Q: What surface does the binder cover on this target, a zinc/iron-chelating domain-containing protein from Spirochaetales?

Target: MVTTFYEKGLLFSCTRCSSCCRYESGYVFLSQEDLLRLADYLKLGSREFIQLYCRWVPGPSDTEQLSLKEKSNKDCIFWNDGCTVYEARPLQCQLFPFWDIILSSADRWQNVSNDCPGMNQGRWYSPEEIEELRRLGKENRIISRRIEKNM

Starting binder: QNSSSRSRLQILILYNQISRALYQFEEENEEELSRDFIEKFARKKAKNYGGRFSEEMVEELLELFQ

Predicted complex (target, then binder):
């Protein structure tokens, strides 16, 4: 039997502080569902959305994975005085801070909370809800393709 | 003074991205990834991002695939 530090649940509500969207936001990987949701939100076709807002980044072996672009200052492409697509956020962003690595210990959770004022306040999440969020993250399929090496 | 190019949050974001990418790749190819493959991929991504993982984080990542 595995005991987690969140047996009594956790508190979180996003304060829109933008720490996860700014200052080298990193890769924001997209599933097909994320792509469709974002494209529909902006009233674009998927191909046009990819061309305007996405980049293919190296994945494992000879694969590439689809991520949002970053601005030249390394903020997320959709950061402009707030996340301009907040209601259509990719699942990766929706699930923060309930990622496996953040939930791996109370110390890890506490350390992240120093950068995210939404943690330890706001809505209560039961252990069961947290486990469901973790499952959704594991099942989230990143759009991937093989790089053609022969010409 | 200690200078850091990345916040603790930014490194965890990168870790999450790497673990997700590796986990999906392993499932789609129905083969176990070697520790060397996982470690090289993770360190390369961290370097390209302008940072590095602690050895503890590398070991945690490797444990996910055992």
């Amino acid at each position: 039997m595995v005991t987690t530090f969140y047996e009594k649940g956790l508190l979180f509500s996003c304060t829109r502080c933008s720490s996860c969207c700014r200052y080298e936001s990193g890769y924001v990987f997209l599933s097909q569902e994320d792509l469709l949701r974002l494209a529909d939100y902006l009233k674009l076709g998927s191909r046009e959305f990819i061309q305007l807002y996405c980049r293919w980044v190296p994945g494992p072996s000879d694969t590439e994975q689809l991520s949002l672009k970053e601005k030249s200052n390394k903020d997320c492409i959709f950061w402009n005085d707030g996340c301009t697509v907040y209601e259509a956020r990719p699942l990766q962003c929706q699930l923060f801070p309930f990622w496996d690595i953040i939930l791996s210990s109370a110390d890890r959770w506490q350390n992240v909370s120093n950068d995210c004022p939404g943690m330890n306040q706001g809505r209560w999440y039961s252990p069961e809800e947290i486990e469901e969020l973790r499952r959704l993250g594991k099942e989230n399929r990143i759009i991937s393709r093989r790089i053609e090496k022969n010409m | 003074q200690n200078s850091s190019s990345r916040s603790r949050l930014q490194i965890l974001i990168l870790y999450n991205q790497i673990s997700r990418a590796l986990y999906q790749f392993e499932e789609e190819n129905e083969e176990e990834l070697s520790r060397d493959f996982i470690e090289k991929f993770a360190r390369k991504k961290a370097k390209n991002y302008g940072g590095r993982f602690s050895e503890e984080m590398v070991e945690e990542l490797l444990e996910l695939f055992q």

A: The binder's first two helices lie across the target's loops around Y27 and P60, an aromatic and aliphatic patch at W99 and I101, and the stretch around R141. Every structure and binding outcome here comes from computation, not experiment.

Q: Report the expected outcome of Y15F with Q17K.

A: Likely greatly impaired. In the binder's first helix, Y15 rests on target I101, while Q17 hydrogen-bonds to the backbone of target Y27. The candidate has no reliable pose, so neither substitution can be singled out.

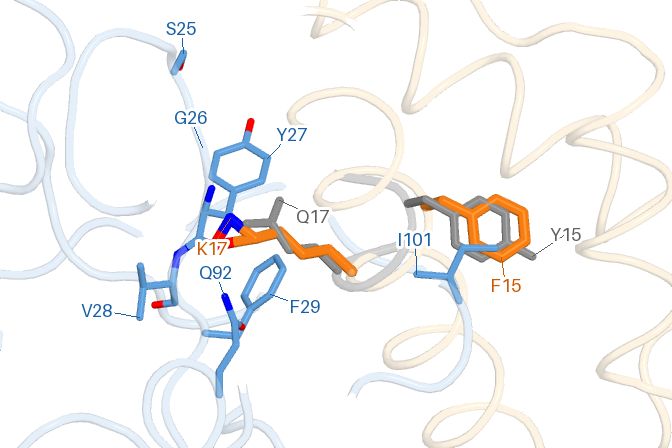
Q17K and Y15F near target Y27, F29 and I101, with old side chains gray, new ones orange and target residues blue. Only one of the repeated predictions is pictured each time, with dashes for its possible hydrogen bonds; the text goes by what most predictions agree on, which may be fewer bonds.

Q: Would one anticipate weaker predicted binding from N16H with K45M?

A: No, better binding is predicted. Binder position 16 still contacts target W99. In the second helix, M45 stays against target Y27 but gives up lysine's hydrogen bond to the target P58 backbone. An uncharged chain may suit that aromatic neighbour, though either substitution could be responsible. Both enter the parent sequence.

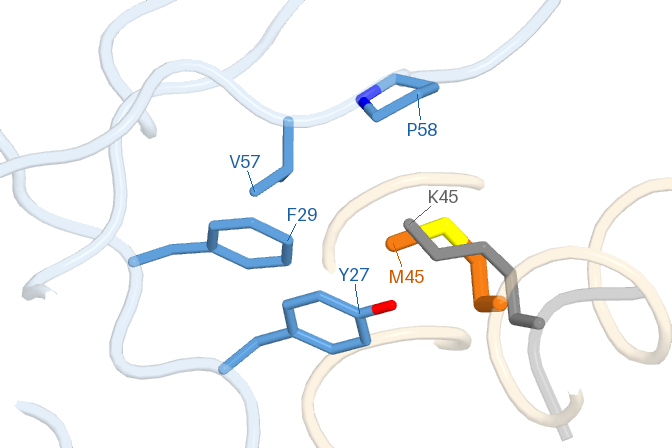
K45M near target Y27, F29, V57 and P58.

Q: Is I13V with Y49H expected to keep, gain or lose binding?

A: It is expected to lose binding. Binder V13 still touches target W99 but no longer reaches C20. Binder H49 bonds to the target G26 backbone, losing tyrosine's contacts with Y27 and R55. Both side chains shrink, which may loosen the fit.

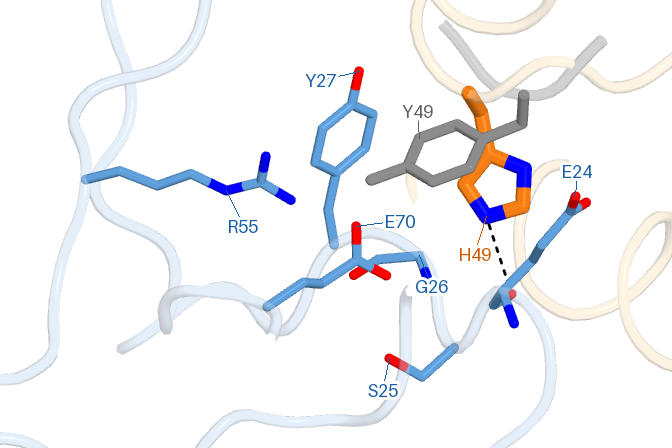
Y49H near target G26, Y27 and R55.

Q: Does F25I with N48T retain less predicted affinity than the parent sequence?

A: Yes, far less. Binder F25 covers target P60, S61 and T63, and binder N48 hydrogen-bonds to target Y27. With shorter, branched replacements, no dependable pose emerges.

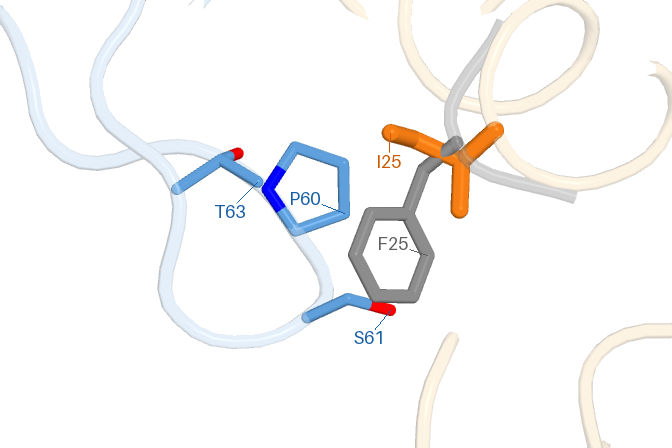
F25I beside target P60, S61 and T63.

Q: True or false: L14M with Y49K strengthens predicted binding.

A: False; it is essentially unchanged. Binder position 14 loses steady contact with target Y27. Binder K49 still leans on that ring and trades a hydrogen bond to target R55 for a possibly compensating salt bridge with E70. The parent sequence stays.

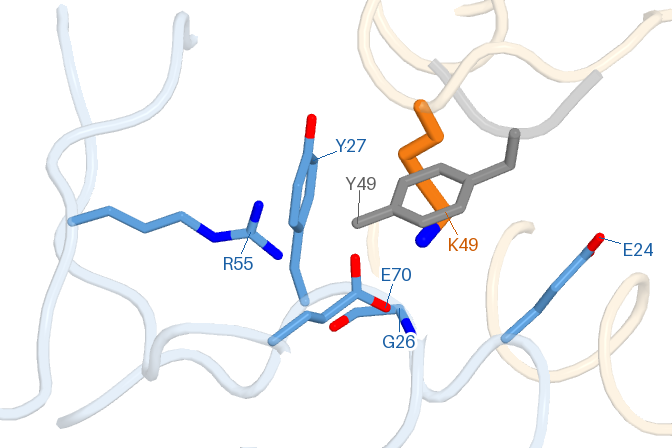
Y49K near target Y27, R55 and E70.

Q: What is the predicted effect of H16L with R20V?

A: Neutral. Binder L16 touches target Q92 as well as W99. Binder V20 gives up arginine's hydrogen bonds to the backbone of target G137, K138 and N140 and sits against I142. New packing may offset the lost bonds, but neither substitution is kept.

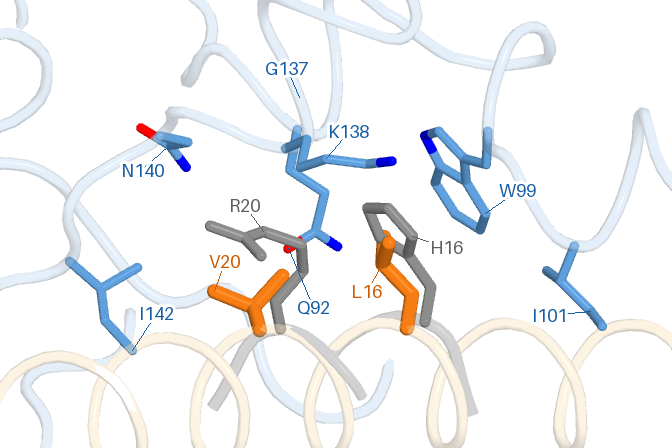
R20V and H16L near target Q92, W99, G137, K138, N140 and I142.

Q: How is F25D with N48Y expected to fare?

A: Likely worse than the parent sequence. Binder D25 abandons the target's P60 loop for a salt bridge with R141, binder Y48 meets target G59 and P60, and the pose shifts. The charge pair may be a poor replacement for the ring's packing.

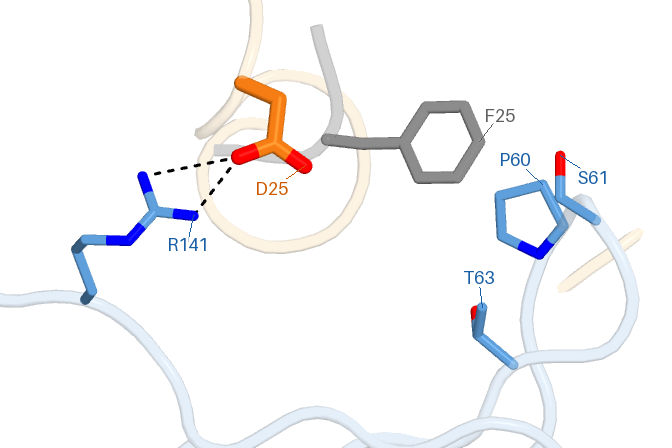
F25D with target P60, S61, T63 and R141.

Q: Would one anticipate weaker modelled binding from R20T with E28A?

A: Yes, it is predicted to be much weaker. Binder T20 exchanges arginine's backbone bonds for contact with target I142, and binder A28 loses the salt bridge to target R141. Valine at 20 makes a similar exchange without predicted harm, so threonine's polarity, the missing acid or the combination may matter.

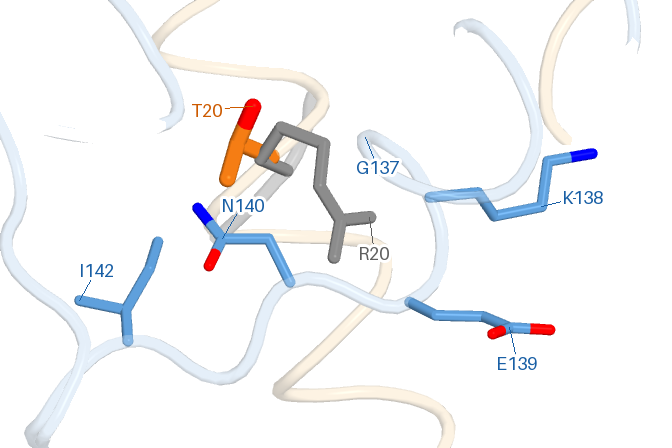
R20T near target G137, K138, N140 and I142.

Q: Should Q17R with F25W keep, gain or lose predicted binding?

A: It is expected to lose binding. Binder R17 bonds to the target Y27 backbone but drops glutamine's hydrogen bond to Q92. Binder W25 keeps target P60 and S61 but misses T63. Either larger side chain may fit less well.

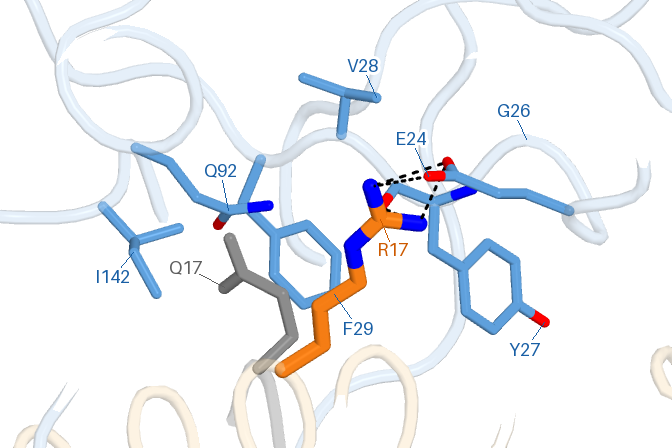
Q17R near target Y27, V28, F29 and Q92.

Q: Does F37S with Y49W retain less modelled affinity?

A: No, about the same. In the second helix, binder S37 lets go of target P60 and S61, while W49 moves to target E24 and the S25 backbone. Both positions appear tolerant, unless the effects cancel. The parent sequence stands.

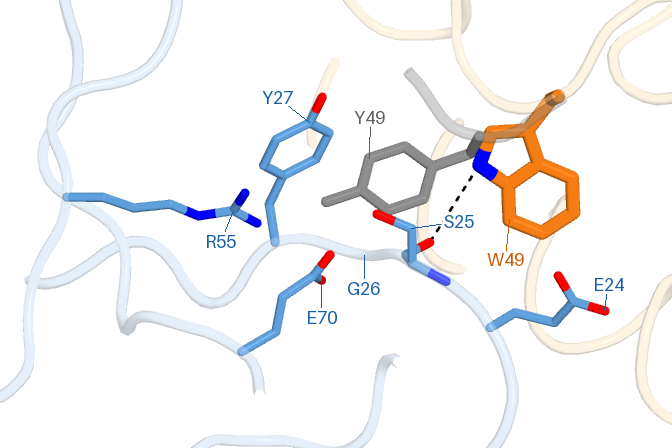
Y49W near target E24, S25, G26 and Y27.

Q: True or false: N48Y with E60A is predicted to strengthen binding.

A: False; predicted binding weakens. Binder Y48 replaces a hydrogen bond to target Y27 with packing against Y27, V57 and P58. In the third helix, binder A60 loses the salt bridge to target R108. The added packing apparently does not repay the lost polar contacts.

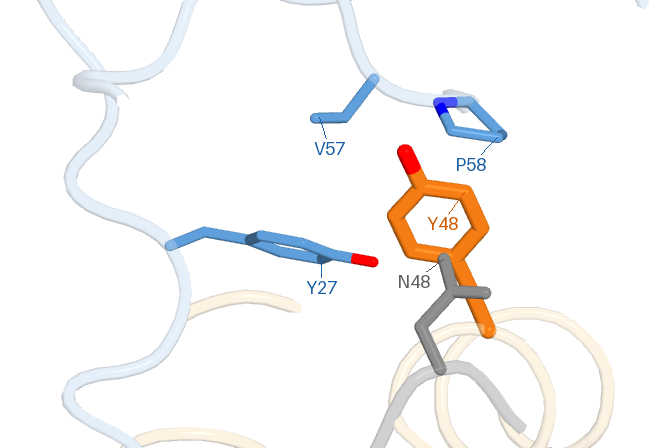
N48Y beside target Y27, V57 and P58.

Q: What is the expected effect of L22E with R52N?

A: Neutral. Binder position 22 only grazes target P60 either way, and loop residue N52 gives up arginine's salt bridge with target E24. That bridge seems dispensable, though the candidate is not adopted.

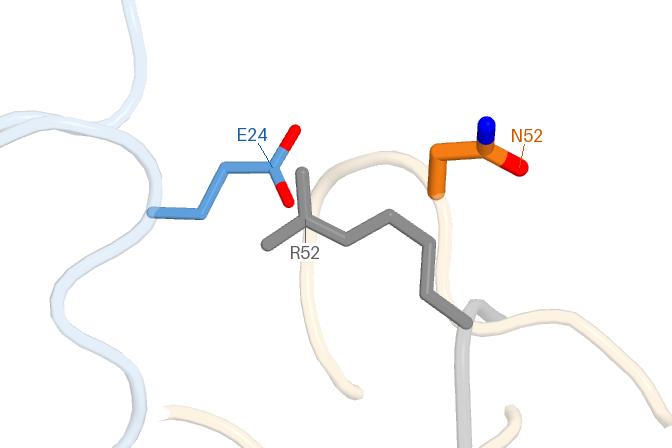
R52N near target E24, with the old binder laid onto the new pose.

Q: Report the expected outcome of L9R with F41T.

A: Likely improved. Early in the first helix, binder position 9 leaves target S19 and F96 for V112 and a salt bridge with D115. Binder T41 keeps target P60, while neighbouring K44 now bonds to the target G59 backbone. The new charge pair plausibly helps, but is not tested alone. Both substitutions join the parent sequence.

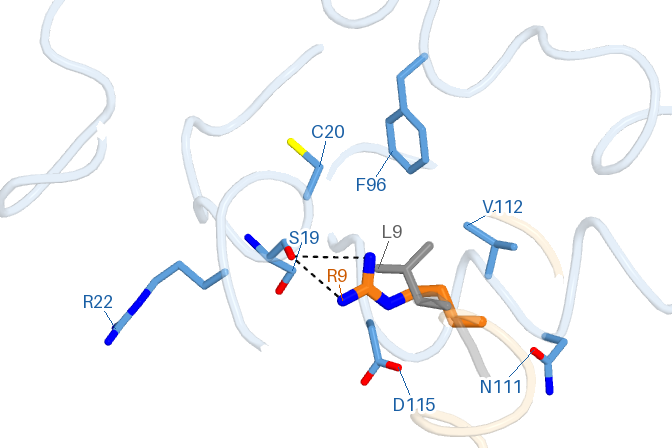
L9R near target S19, F96, V112 and D115.

Q: Would one anticipate weaker predicted binding from L22F with M45E?

A: Yes, the predicted binding is weaker. Binder position 22 touches target P60 either way. Binder E45 hydrogen-bonds to target Y27 but loses methionine's packing on F29 and G59. A carboxylate probably suits this largely nonpolar site less well.

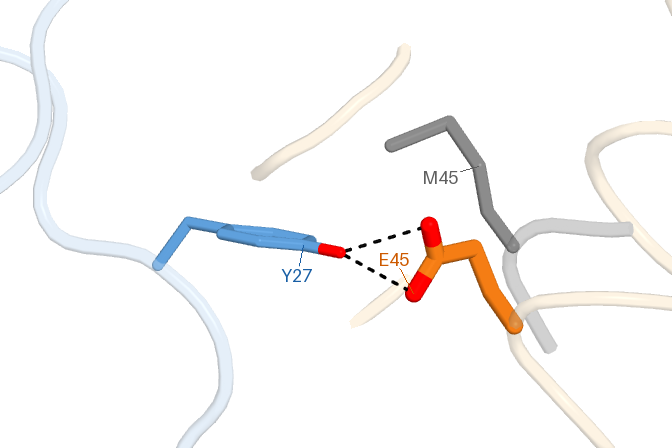
M45E beside target Y27, with the old binder laid onto the new pose.

Q: Is L14M with A21V expected to keep, gain or lose binding?

A: It is likely to gain. Binder M14 stays on target Y27, while V21 adds target F29 to alanine's contacts with P60 and Q65. Valine may fill spare room there, and L14M's earlier neutral pairing hints that valine matters more, without proving it. Both are carried forward.

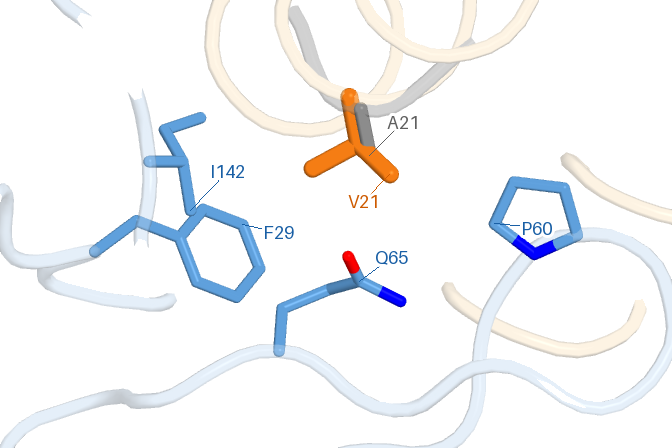
A21V among target F29, P60 and Q65.

Q: Does E28D with E63S retain less predicted affinity?

A: No, about the same. Binder D28 forms a salt bridge with target R141, which E28 does not steadily contact in the current parent sequence. Binder position 63 has no lasting target contact either way. The bridge brings no evident benefit, and neither substitution is kept.

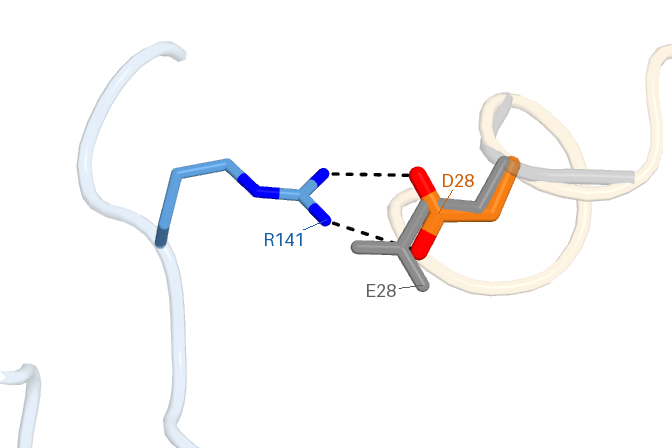
E28D beside target R141.

Q: True or false: E28D with N48F strengthens predicted binding.

A: False; it is predicted to weaken. Binder D28 again pairs with target R141. Binder F48 presses on target Y27, V57 and P58, where asparagine makes only glancing contact, and binder M14 loses target Y27. Since E28D appears in a neutral pair, the ring is the likelier cause, perhaps by displacing its neighbours.

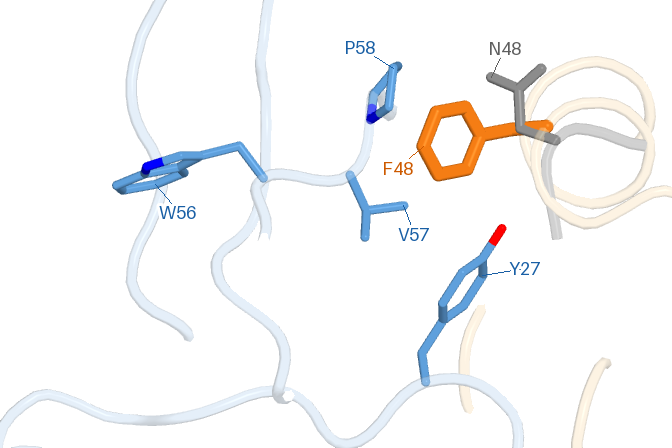
N48F near target Y27, V57 and P58.

Q: Which design comes out best overall?

A: The one carrying L9R, L14M, N16H, A21V, F41T and K45M, predicted to bind far better than the start.

Final binder: QNSSSRSRRQILIMYHQISRVLYQFEEENEEELSRDFIEKTARKMAKNYGGRFSEEMVEELLELFQ

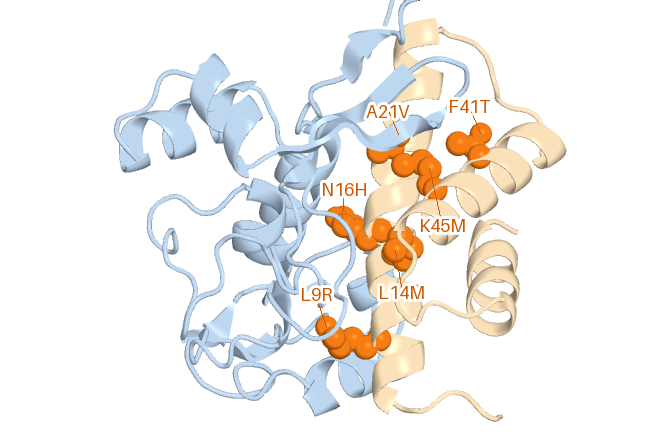
The final complex, with the target pale blue, the binder pale orange and side chains that differ from the start as orange spheres.

Q: What does this target want from a binder?

A: The predictions favor nonpolar cover for the target's Y27, F29 and P60 region, supplied by binder M14, V21, F25 and M45, with I13 and H16 against target W99 and Y15 against I101. Around that, they favor glutamine at binder 17 and arginine at 20 for bonds to the target backbone, arginine at 9 facing target D115, and acids at binder 27 and 60 near target R141 and R108. Binder positions 37, 49 and 52 seem more forgiving.

They disfavor replacing binder F25, a positive charge at 17, an acid at 45 and an aromatic ring at 48. Every candidate changes two residues, so these preferences remain inferences.